Biochemist: This site on the target, holo-[acyl-carrier-protein] synthase, poses a mixed chemical problem. Acidic side chains crowd a strand and a nearby helix, arginines sit close by, and small greasy patches lie between them. A binder has to answer both charges without burying a polar group unpaired. Here is the target, followed by the antibody Fv we start from, with each chain numbered sequentially from its first residue.

Target: MRREAFLESAIDCKSIAYNTAVLETGVDIVEIQRVAELAQRYGERFGQRVFGPEEWQTFRGRPHSLAARFAAKEAVIKALGSPNMALHEIRVVRVPGARPEVELVGRAHQRAEELGVRRVALSISHSHEYAVAVAVLERGPGVDRS

Starting design: VH: QVQLQQSDAELVKPGASVKISCKASGYDVTLFPMHWAKQKPEQGLEWIGYISFDSGRTKYNEKFKGKATLTADKSSSTAYMQLNSLTSEDSAVYFCKRGLEGHWGQGTTLTVSS VL: DIQMTQSPASLSVSVGETVTITCRASENISDYLAWYQQKQGKSPQLLVYAASSLKDGVPSRFSGSGSGTQYSLKINSLQSEDFGSYYCQHVYRTPYTFGGGTRLEIK

This is the structural model for those sequences.
Amino acid sequence: MRREAFLESAIDCKSIAYNTAVLETGVDIVEIQRVAELAQRYGERFGQRVFGPEEWQTFRGRPHSLAARFAAKEAVIKALGSPNMALHEIRVVRVPGARPEVELVGRAHQRAEELGVRRVALSISHSHEYAVAVAVLERGPGVDRS
Amino acid sequence: QVQLQQSDAELVKPGASVKISCKASGYDVTLFPMHWAKQKPEQGLEWIGYISFDSGRTKYNEKFKGKATLTADKSSSTAYMQLNSLTSEDSAVYFCKRGLEGHWGQGTTLTVSS
Amino acid sequence: DIQMTQSPASLSVSVGETVTITCRASENISDYLAWYQQKQGKSPQLLVYAASSLKDGVPSRFSGSGSGTQYSLKINSLQSEDFGSYYCQHVYRTPYTFGGGTRLEIK
Repeated sequence: MRREAFLESAIDCKSIAYNTAVLETGVDIVEIQRVAELAQRYGERFGQRVFGPEEWQTFRGRPHSLAARFAAKEAVIKALGSPNMALHEIRVVRVPGARPEVELVGRAHQRAEELGVRRVALSISHSHEYAVAVAVLERGPGVDRS
Repeated sequence: QVQLQQSDAELVKPGASVKISCKASGYDVTLFPMHWAKQKPEQGLEWIGYISFDSGRTKYNEKFKGKATLTADKSSSTAYMQLNSLTSEDSAVYFCKRGLEGHWGQGTTLTVSS
Repeated sequence: DIQMTQSPASLSVSVGETVTITCRASENISDYLAWYQQKQGKSPQLLVYAASSLKDGVPSRFSGSGSGTQYSLKINSLQSEDFGSYYCQHVYRTPYTFGGGTRLEIK
């Protein structure tokens, strides 16, 4: 579900700057039991690789929370549109009563800089069996590195 | 392109307060928290804390709790750090930086006169 | 707090030499490490992120390596513009502490 390239190519080949925001989207759905099984099988190695220290210590043993955060990280990576970043580089931060936020490090941080990302909106939901996350990022018409 | 313009150097008396500003120009203010660091002339860097432009959420190095107060104004794309009860130990160059691994401001030299 | 022990504190070398700067973390930081260069009177500039990834535009003579608690920045064939100060910083968890720095001077 990536429409950014089509919109840019359809608008103008001369690259006229209209101060227009560009939206990039990512969606991910994950089976909660599968995340729970990975966490049980690989323990700290899985936790550090996917969540990093703060998220893992807080949410290990809480499979719905782990799956939701896993889906959120995947959705954000898809919206950033680069294969060269790790899940732990997207840190999901939640303040009670507020929308989830992300904190980016490493390659994820550098990719967001390259795209000129202004905001990331993140929404997360789950059922008994699945977690789903939607990420929408807004970037300016700025730097094009394609 | 991202630029972080900090307020001018300050010369202040012990016991006073100062408010250092960091204006982000360009396009990327809300995603990346504004981080702050302290560098004394002969010493290294210390991380002070960060503030989110979007939510106003802050995190502080415990060493700077009570000393530094971080605020931000989304509409002007400006972050602020207030330093209270100044002593000579607060004389340093203070930097803002965009996110954990982003661009740095030019630095603001604070001198607390004896 | 995670303590970052950076060595050496200063180093006097000639152009063309190879330099290695090390950072030791008091606990495993899982490659959550950045290296910065700061020239006199200037702001720090990112050289390496994620322990070993080179920031775009940084010359290939710079390289980062290491894992766990032990990390290194290597500069091959030192150039005159490489003199200045170098800092590591972990980005593992707050507070995001810096190493004590390495001043690289012309011999």

Structural biologist: Keep in mind that every structure and outcome we discuss is computed, and nobody has checked any of it at the bench. In the starting model, heavy Arg57 pairs with the target's Glu101, heavy Arg98 pairs with the target's Glu113, and light Tyr96 hydrogen-bonds to the target's Arg91. Heavy Leu31 covers the target's Val117 and Val120.

Biochemist: Start in CDR-H3. What does the heavy-chain swap G102P do?

Structural biologist: It is strongly disfavored by the calculation, so the starting design stays the parent. Gly102 only grazes the target's His109 and Glu113, and with Pro102 the model finds no binding arrangement it trusts. Proline is far more rigid than glycine, so the loop may need glycine's freedom here.

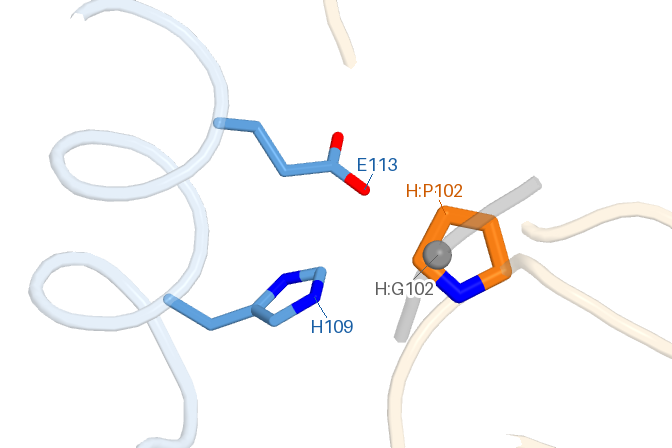
Close-up of heavy G102P, with the old side chain in gray, the new one in orange, and the target's His109 and Glu113 in blue. Throughout, dashed lines are the polar contacts of just the one model drawn; the description keeps to bonds found in a majority of the models.

Biochemist: And a large aromatic at the same position, heavy G102Y?

Structural biologist: This design also scores far below the parent, which is retained. Again the light touch on the target's His109 and Glu113 gives way to no reliable pose. Tyrosine is not rigid like proline, but it is much bulkier than glycine. Both results would fit a tight spot that tolerates little beyond glycine, though that is an inference.

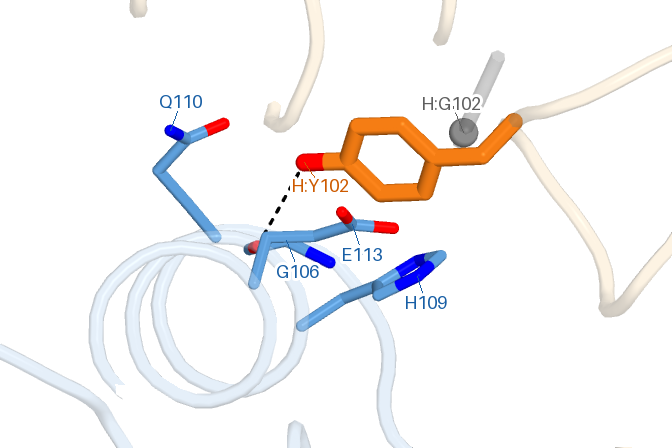
Close-up of heavy G102Y, with the target's Gly106, His109, Gln110 and Glu113.

Biochemist: Now CDR-H1. How does heavy F32I fare?

Structural biologist: It is predicted to be harmless, level with the parent, and is not carried forward. Phe32 stacks against the target's His109, while Ile32 holds no lasting contact. The salt bridge from heavy Arg57 to the target's Glu101 also disappears. The contacts don't explain why those losses cost so little. Perhaps it helps that isoleucine keeps the position nonpolar.

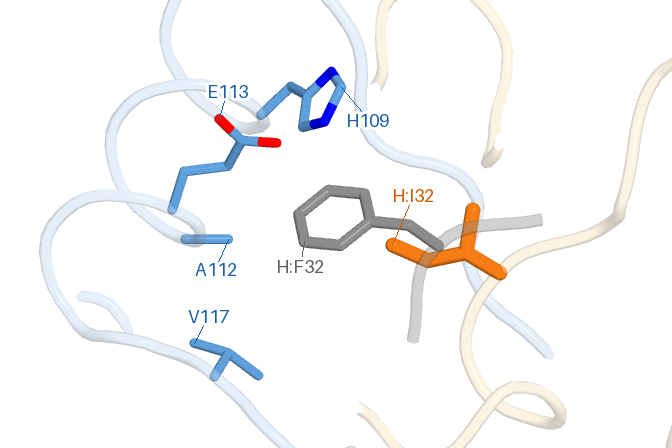
Close-up of heavy F32I, with the target's His109, Ala112, Glu113 and Val117.

Biochemist: Two residues earlier in that loop, what about heavy T30D?

Structural biologist: It comes out ahead in the prediction, by a plain margin, and becomes the new parent. Thr30's side chain hydrogen-bonds to the backbone of the target's Arg118. Asp30 instead forms a salt bridge with the target's Arg119 and lies against it. An acid facing an arginine is a sensible trade. Other contacts shift too: heavy Arg57 now pairs with the target's Glu103, heavy Tyr50 hydrogen-bonds to that same residue, and light Lys55 pairs with the target's Glu113.

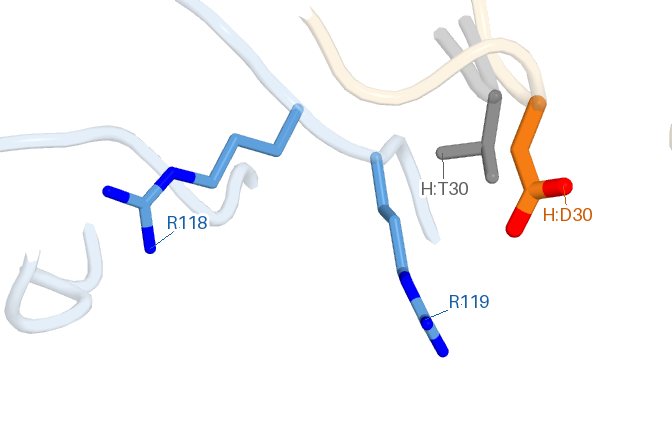
Close-up of heavy T30D, with the target's Arg118 and Arg119.

Biochemist: Then light Lys55, in CDR-L2. What happens with K55A?

Structural biologist: This design underperforms in silico, so the parent stands. Lys55 hydrogen-bonds to the target's Gln110 and pairs with its Glu113; Ala55 can do neither. The heavy-chain contacts to the target's Arg119 and Glu103 fade as well. The likeliest reason is the lost positive charge beside an acid, but the wider rearrangement clouds that reading.

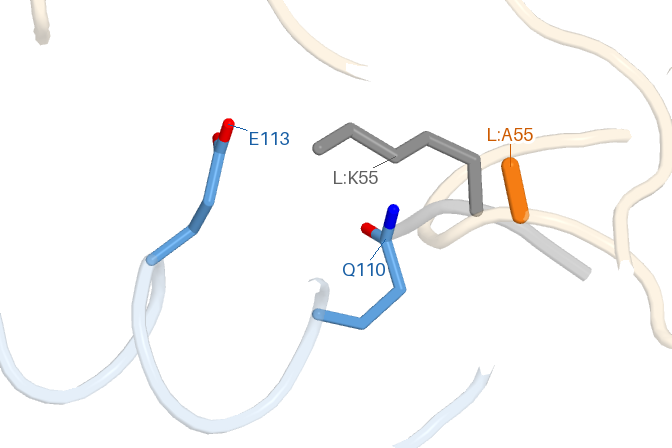
Close-up of light K55A, with the target's Gln110 and Glu113.

Biochemist: Back to heavy position 32, this time with F32Y, which adds just a hydroxyl.

Structural biologist: That small addition is predicted to be very harmful, and the parent is unchanged. Phe32 rests against the target's His109 and Glu113, whereas the Tyr32 version yields no dependable pose. Since isoleucine is tolerated here, the trouble may be placing a polar group in a spot that suits nonpolar ones.

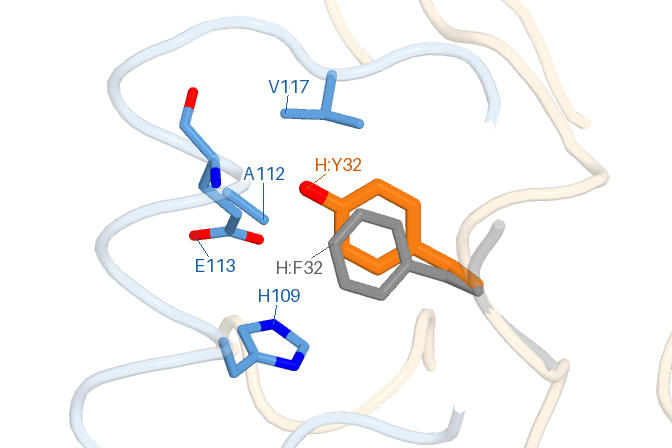
Close-up of heavy F32Y, with the variant laid onto the earlier design's pose beside the target's His109, Ala112, Glu113 and Val117.

Biochemist: In CDR-H2, what does heavy R57T do?

Structural biologist: It scores below the parent, which we keep. Arg57 covers the target's Val93 and forms a salt bridge with its Glu103. Thr57 merely leans on the target's Val95. Heavy Pro33 and His35 pick up contacts with Glu103, but heavy Tyr50 loses its hydrogen bond there. Threonine carries no charge to offer the acid, which probably accounts for the drop.

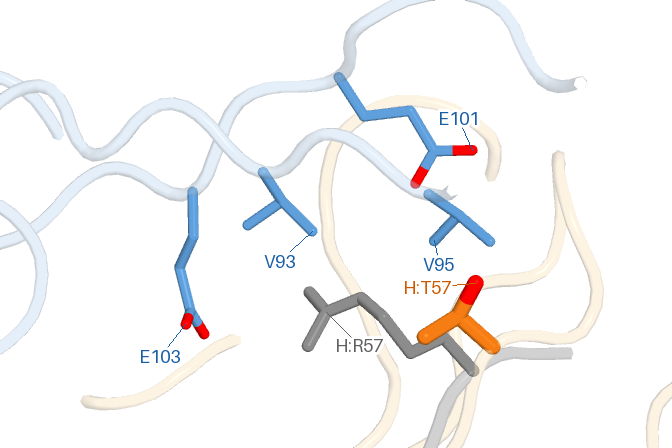
Close-up of heavy R57T, with the target's Val93, Val95, Glu101 and Glu103.

Biochemist: Heavy position 32 once more, now with an acid: F32E.

Structural biologist: The calculation disfavors it heavily, and the parent remains. Phe32's packing on the target's His109 and Glu113 is replaced by a model with no credible placement. A negative charge near Glu113 would be expected to repel, and glutamate is also polar where phenylalanine and isoleucine are not.

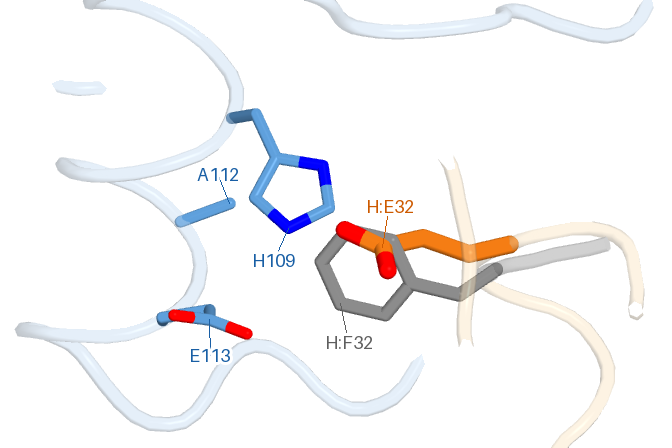
Close-up of heavy F32E, with the variant laid onto the earlier design's pose beside the target's His109, Ala112 and Glu113.

Biochemist: Return to CDR-H3 for heavy L100H.

Structural biologist: It outperforms the parent in silico by a wide margin and takes its place. Leu100 packs on the target's Val105. His100 keeps that contact, also packs on the target's Glu103, and hydrogen-bonds to it. A side chain that can satisfy an acid while still covering a valine plausibly suits this mixed spot better than a purely greasy one. Nearby, heavy Glu101 gains a backbone hydrogen bond to the target's His109, and heavy Asp30 gains one, backbone to backbone, with Arg118.

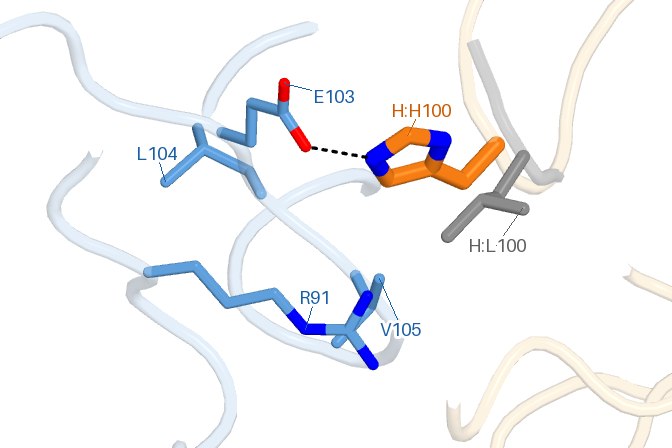
Close-up of heavy L100H, with the target's Arg91, Glu103, Leu104 and Val105.

Biochemist: On the light chain, Tyr49 is a framework residue at the interface. What about Y49R?

Structural biologist: It falls far behind in the prediction, and the parent holds. Tyr49 packs on the target's Gly106, Arg107 and Gln110. Arg49 gains a salt bridge with the target's Glu113 and touches His109, but gives up Arg107 and Gln110. Heavy Tyr27, Asp30 and Leu31 also lose their contacts with Arg118. One new ion pair apparently doesn't repay the lost aromatic surface and the disturbance elsewhere.

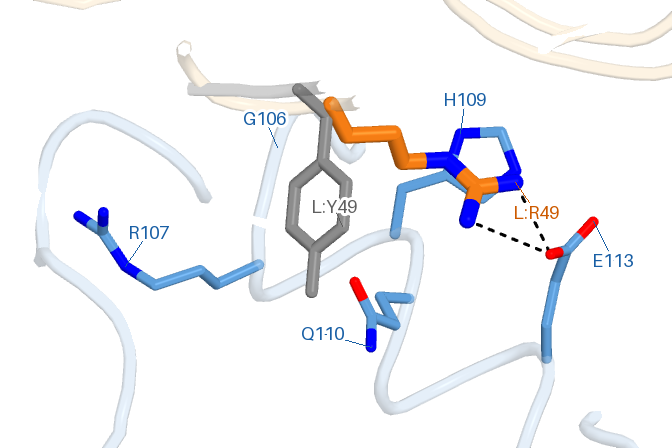
Close-up of light Y49R, with the target's Gly106, Arg107, His109, Gln110 and Glu113.

Biochemist: What about heavy S52L, in CDR-H2?

Structural biologist: This swap is predicted to be severely harmful, so it is dropped. Ser52 hydrogen-bonds to the target's Glu101; with Leu52, the calculation cannot settle on a convincing pose. Leucine is larger and has no polar group to offer the acid, and either property could be at fault.

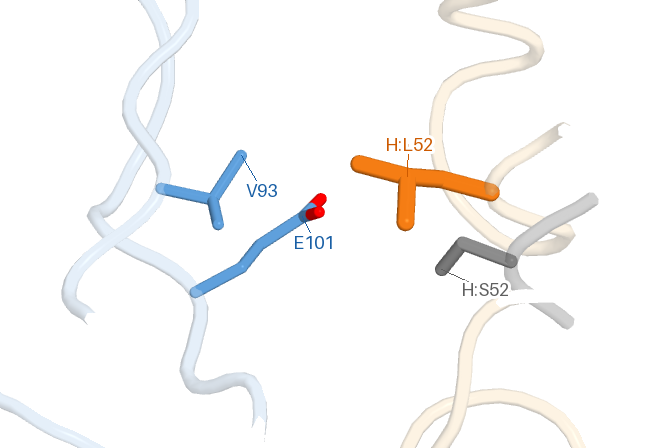
Close-up of heavy S52L, with the target's Val93 and Glu101.

Biochemist: Over to CDR-L1: light Y32D.

Structural biologist: It is favored by the calculation, plainly so, and becomes the parent. Tyr32 hydrogen-bonds to the target's His88 and packs on His88 and Val105. Asp32 gives up that packing, keeps a hydrogen bond to His88, and adds a salt bridge with the target's Arg91. It does sit near the target's Glu89, a like charge, but the arginine probably outweighs that. Light Ser30 also gains a backbone hydrogen bond to His88.

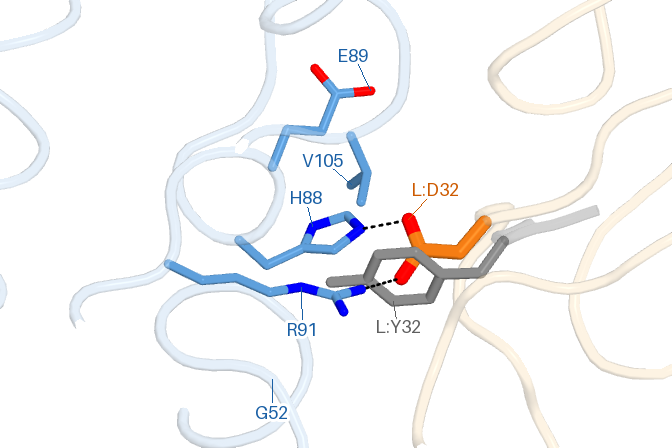
Close-up of light Y32D, with the target's Gly52, His88, Glu89, Arg91 and Val105.

Biochemist: With the parent now changed, what does light K55A do in this setting?

Structural biologist: It ranks level with the parent, so nothing is carried forward. Here Lys55 has only its hydrogen bond to the target's Gln110, and Ala55 loses it. In the earlier background, Lys55 also paired with Glu113, and removing it was costly. That contrast suggests the ion pair mattered more than the hydrogen bond, although the rest of the design differs too.

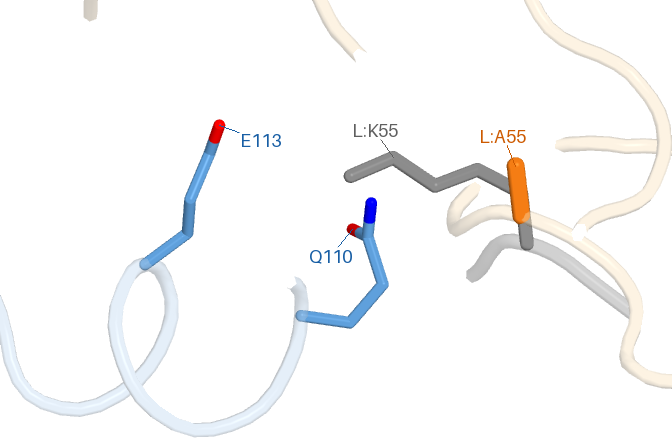
Close-up of light K55A in the later parent, with the target's Gln110 and Glu113.

Biochemist: Heavy Tyr50 faces the acidic strand from CDR-H2. How does Y50D do?

Structural biologist: It neither gains nor loses appreciably in the prediction, and the parent stays. Tyr50 packs on and hydrogen-bonds to the target's Glu103, while Asp50 puts a like charge near it. Light Tyr96 also loses its hydrogen bond to the target's Arg91. Against that, heavy Lys59 forms a salt bridge with Glu103 and heavy Pro33 packs there, which may offset the repulsion.

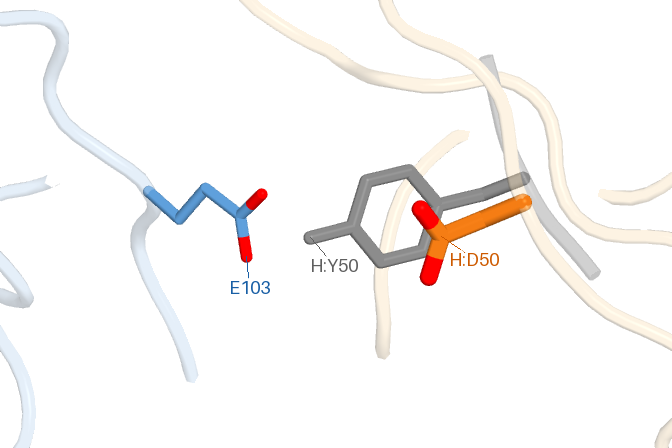
Close-up of heavy Y50D, with the target's Glu103.

Biochemist: What if the charge at heavy position 30 is reversed, with D30K?

Structural biologist: The score is about the same as the parent's, and the parent is kept. Asp30 pairs with the target's Arg119 and shares a backbone hydrogen bond with Arg118. Lys30 still lies along Arg119 but loses both of those bonds. The contacts don't explain why this costs so little, so the salt bridge may matter less than it looks.

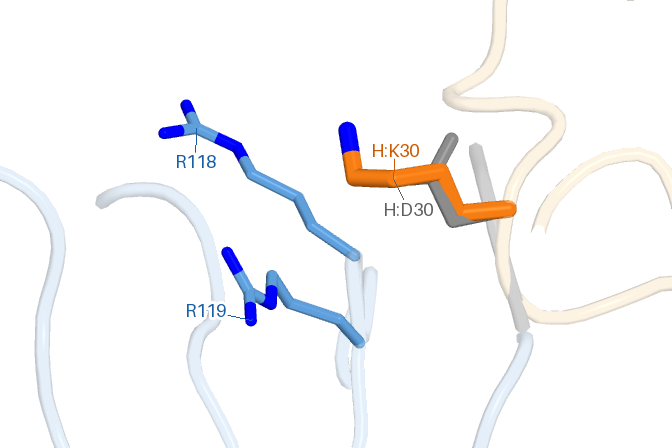
Close-up of heavy D30K, with the target's Arg118 and Arg119.

Biochemist: And heavy Arg57 again, now as R57S?

Structural biologist: It is predicted to be harmless, with no real change, and is not adopted. Arg57 covers the target's Val93 and pairs with both Glu101 and Glu103, while Ser57 only brushes Val95 and Glu101. Yet losing the charge through R57T was costly in an earlier parent. Perhaps His100, now bonded to Glu103, makes the arginine less necessary, but that remains a guess.

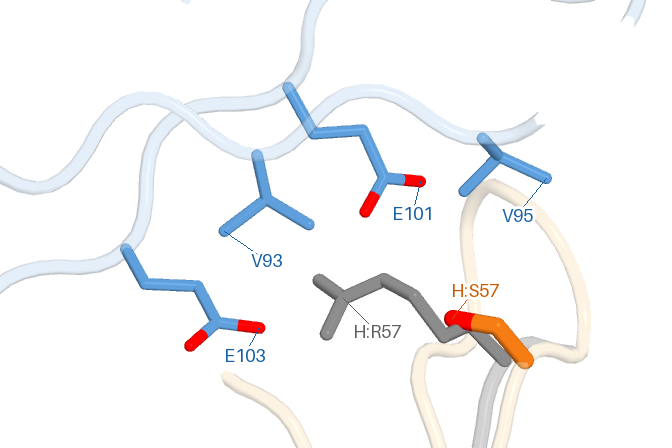
Close-up of heavy R57S, with the target's Val93, Val95, Glu101 and Glu103.

Biochemist: Then heavy S52N, a polar replacement where we have already seen leucine.

Structural biologist: It matches the parent in the prediction, and the parent is retained. Ser52 makes only slight contact with the target's Glu101 in this background, and so does Asn52. Heavy Asp54 no longer sits close to Glu101, which removes a like-charge approach without visible benefit. Asparagine remains polar, and that may be why it is tolerated where leucine is not.

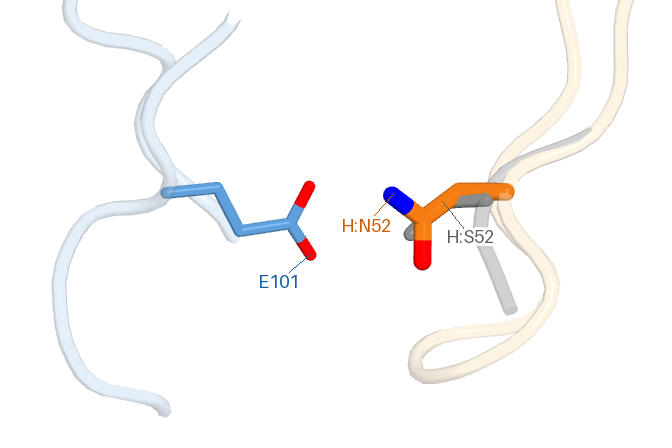
Close-up of heavy S52N, with the target's Glu101.

Biochemist: So which design is the overall best?

Structural biologist: It is the parent carrying heavy T30D, heavy L100H and light Y32D, and it is predicted to score far above the start.

Final design: VH: QVQLQQSDAELVKPGASVKISCKASGYDVDLFPMHWAKQKPEQGLEWIGYISFDSGRTKYNEKFKGKATLTADKSSSTAYMQLNSLTSEDSAVYFCKRGHEGHWGQGTTLTVSS VL: DIQMTQSPASLSVSVGETVTITCRASENISDDLAWYQQKQGKSPQLLVYAASSLKDGVPSRFSGSGSGTQYSLKINSLQSEDFGSYYCQHVYRTPYTFGGGTRLEIK

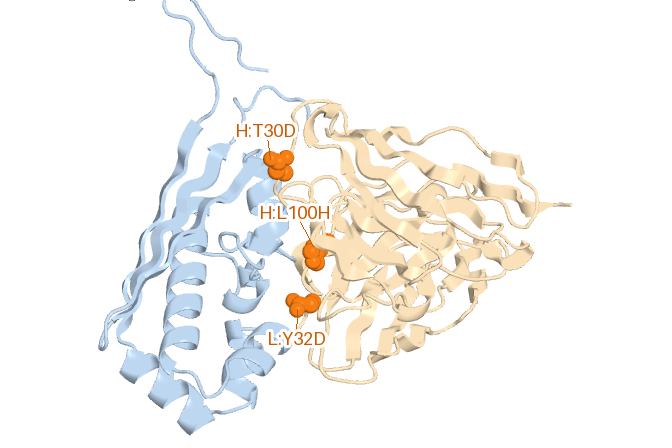
The whole final complex, with the target in pale blue, the binder in pale orange, and the side chains that differ from the start as orange spheres.

Biochemist: What, then, does this target want from a binder?

Structural biologist: The predictions favor matching each patch with its own chemistry. At heavy position 100, they favor histidine over leucine, since it can bond to the target's Glu103 and still cover Val105. At light position 32, they favor aspartate, which reaches Arg91 and His88. At heavy position 30, aspartate beats threonine, but lysine later does as well as aspartate, so charge there is no firm rule.

Heavy position 32 wants a nonpolar side chain: phenylalanine or isoleucine, not tyrosine or glutamate. Heavy 102 is best left as glycine, and light 49 as tyrosine rather than arginine. Heavy 52 accepts serine or asparagine but not leucine.

Other positions depend on their surroundings. Arginine at heavy 57 and lysine at light 55 help in an earlier parent, yet serine and alanine respectively replace them at little predicted cost later. Heavy 50 takes tyrosine or aspartate equally well. Heavy Arg98, facing Glu113, and light Tyr96, facing Arg91, look useful in the model, but no swap tests them.

What to avoid is bulk or rigidity at heavy 102, polar groups at heavy 32, and trading a well-packed aromatic for a single new salt bridge.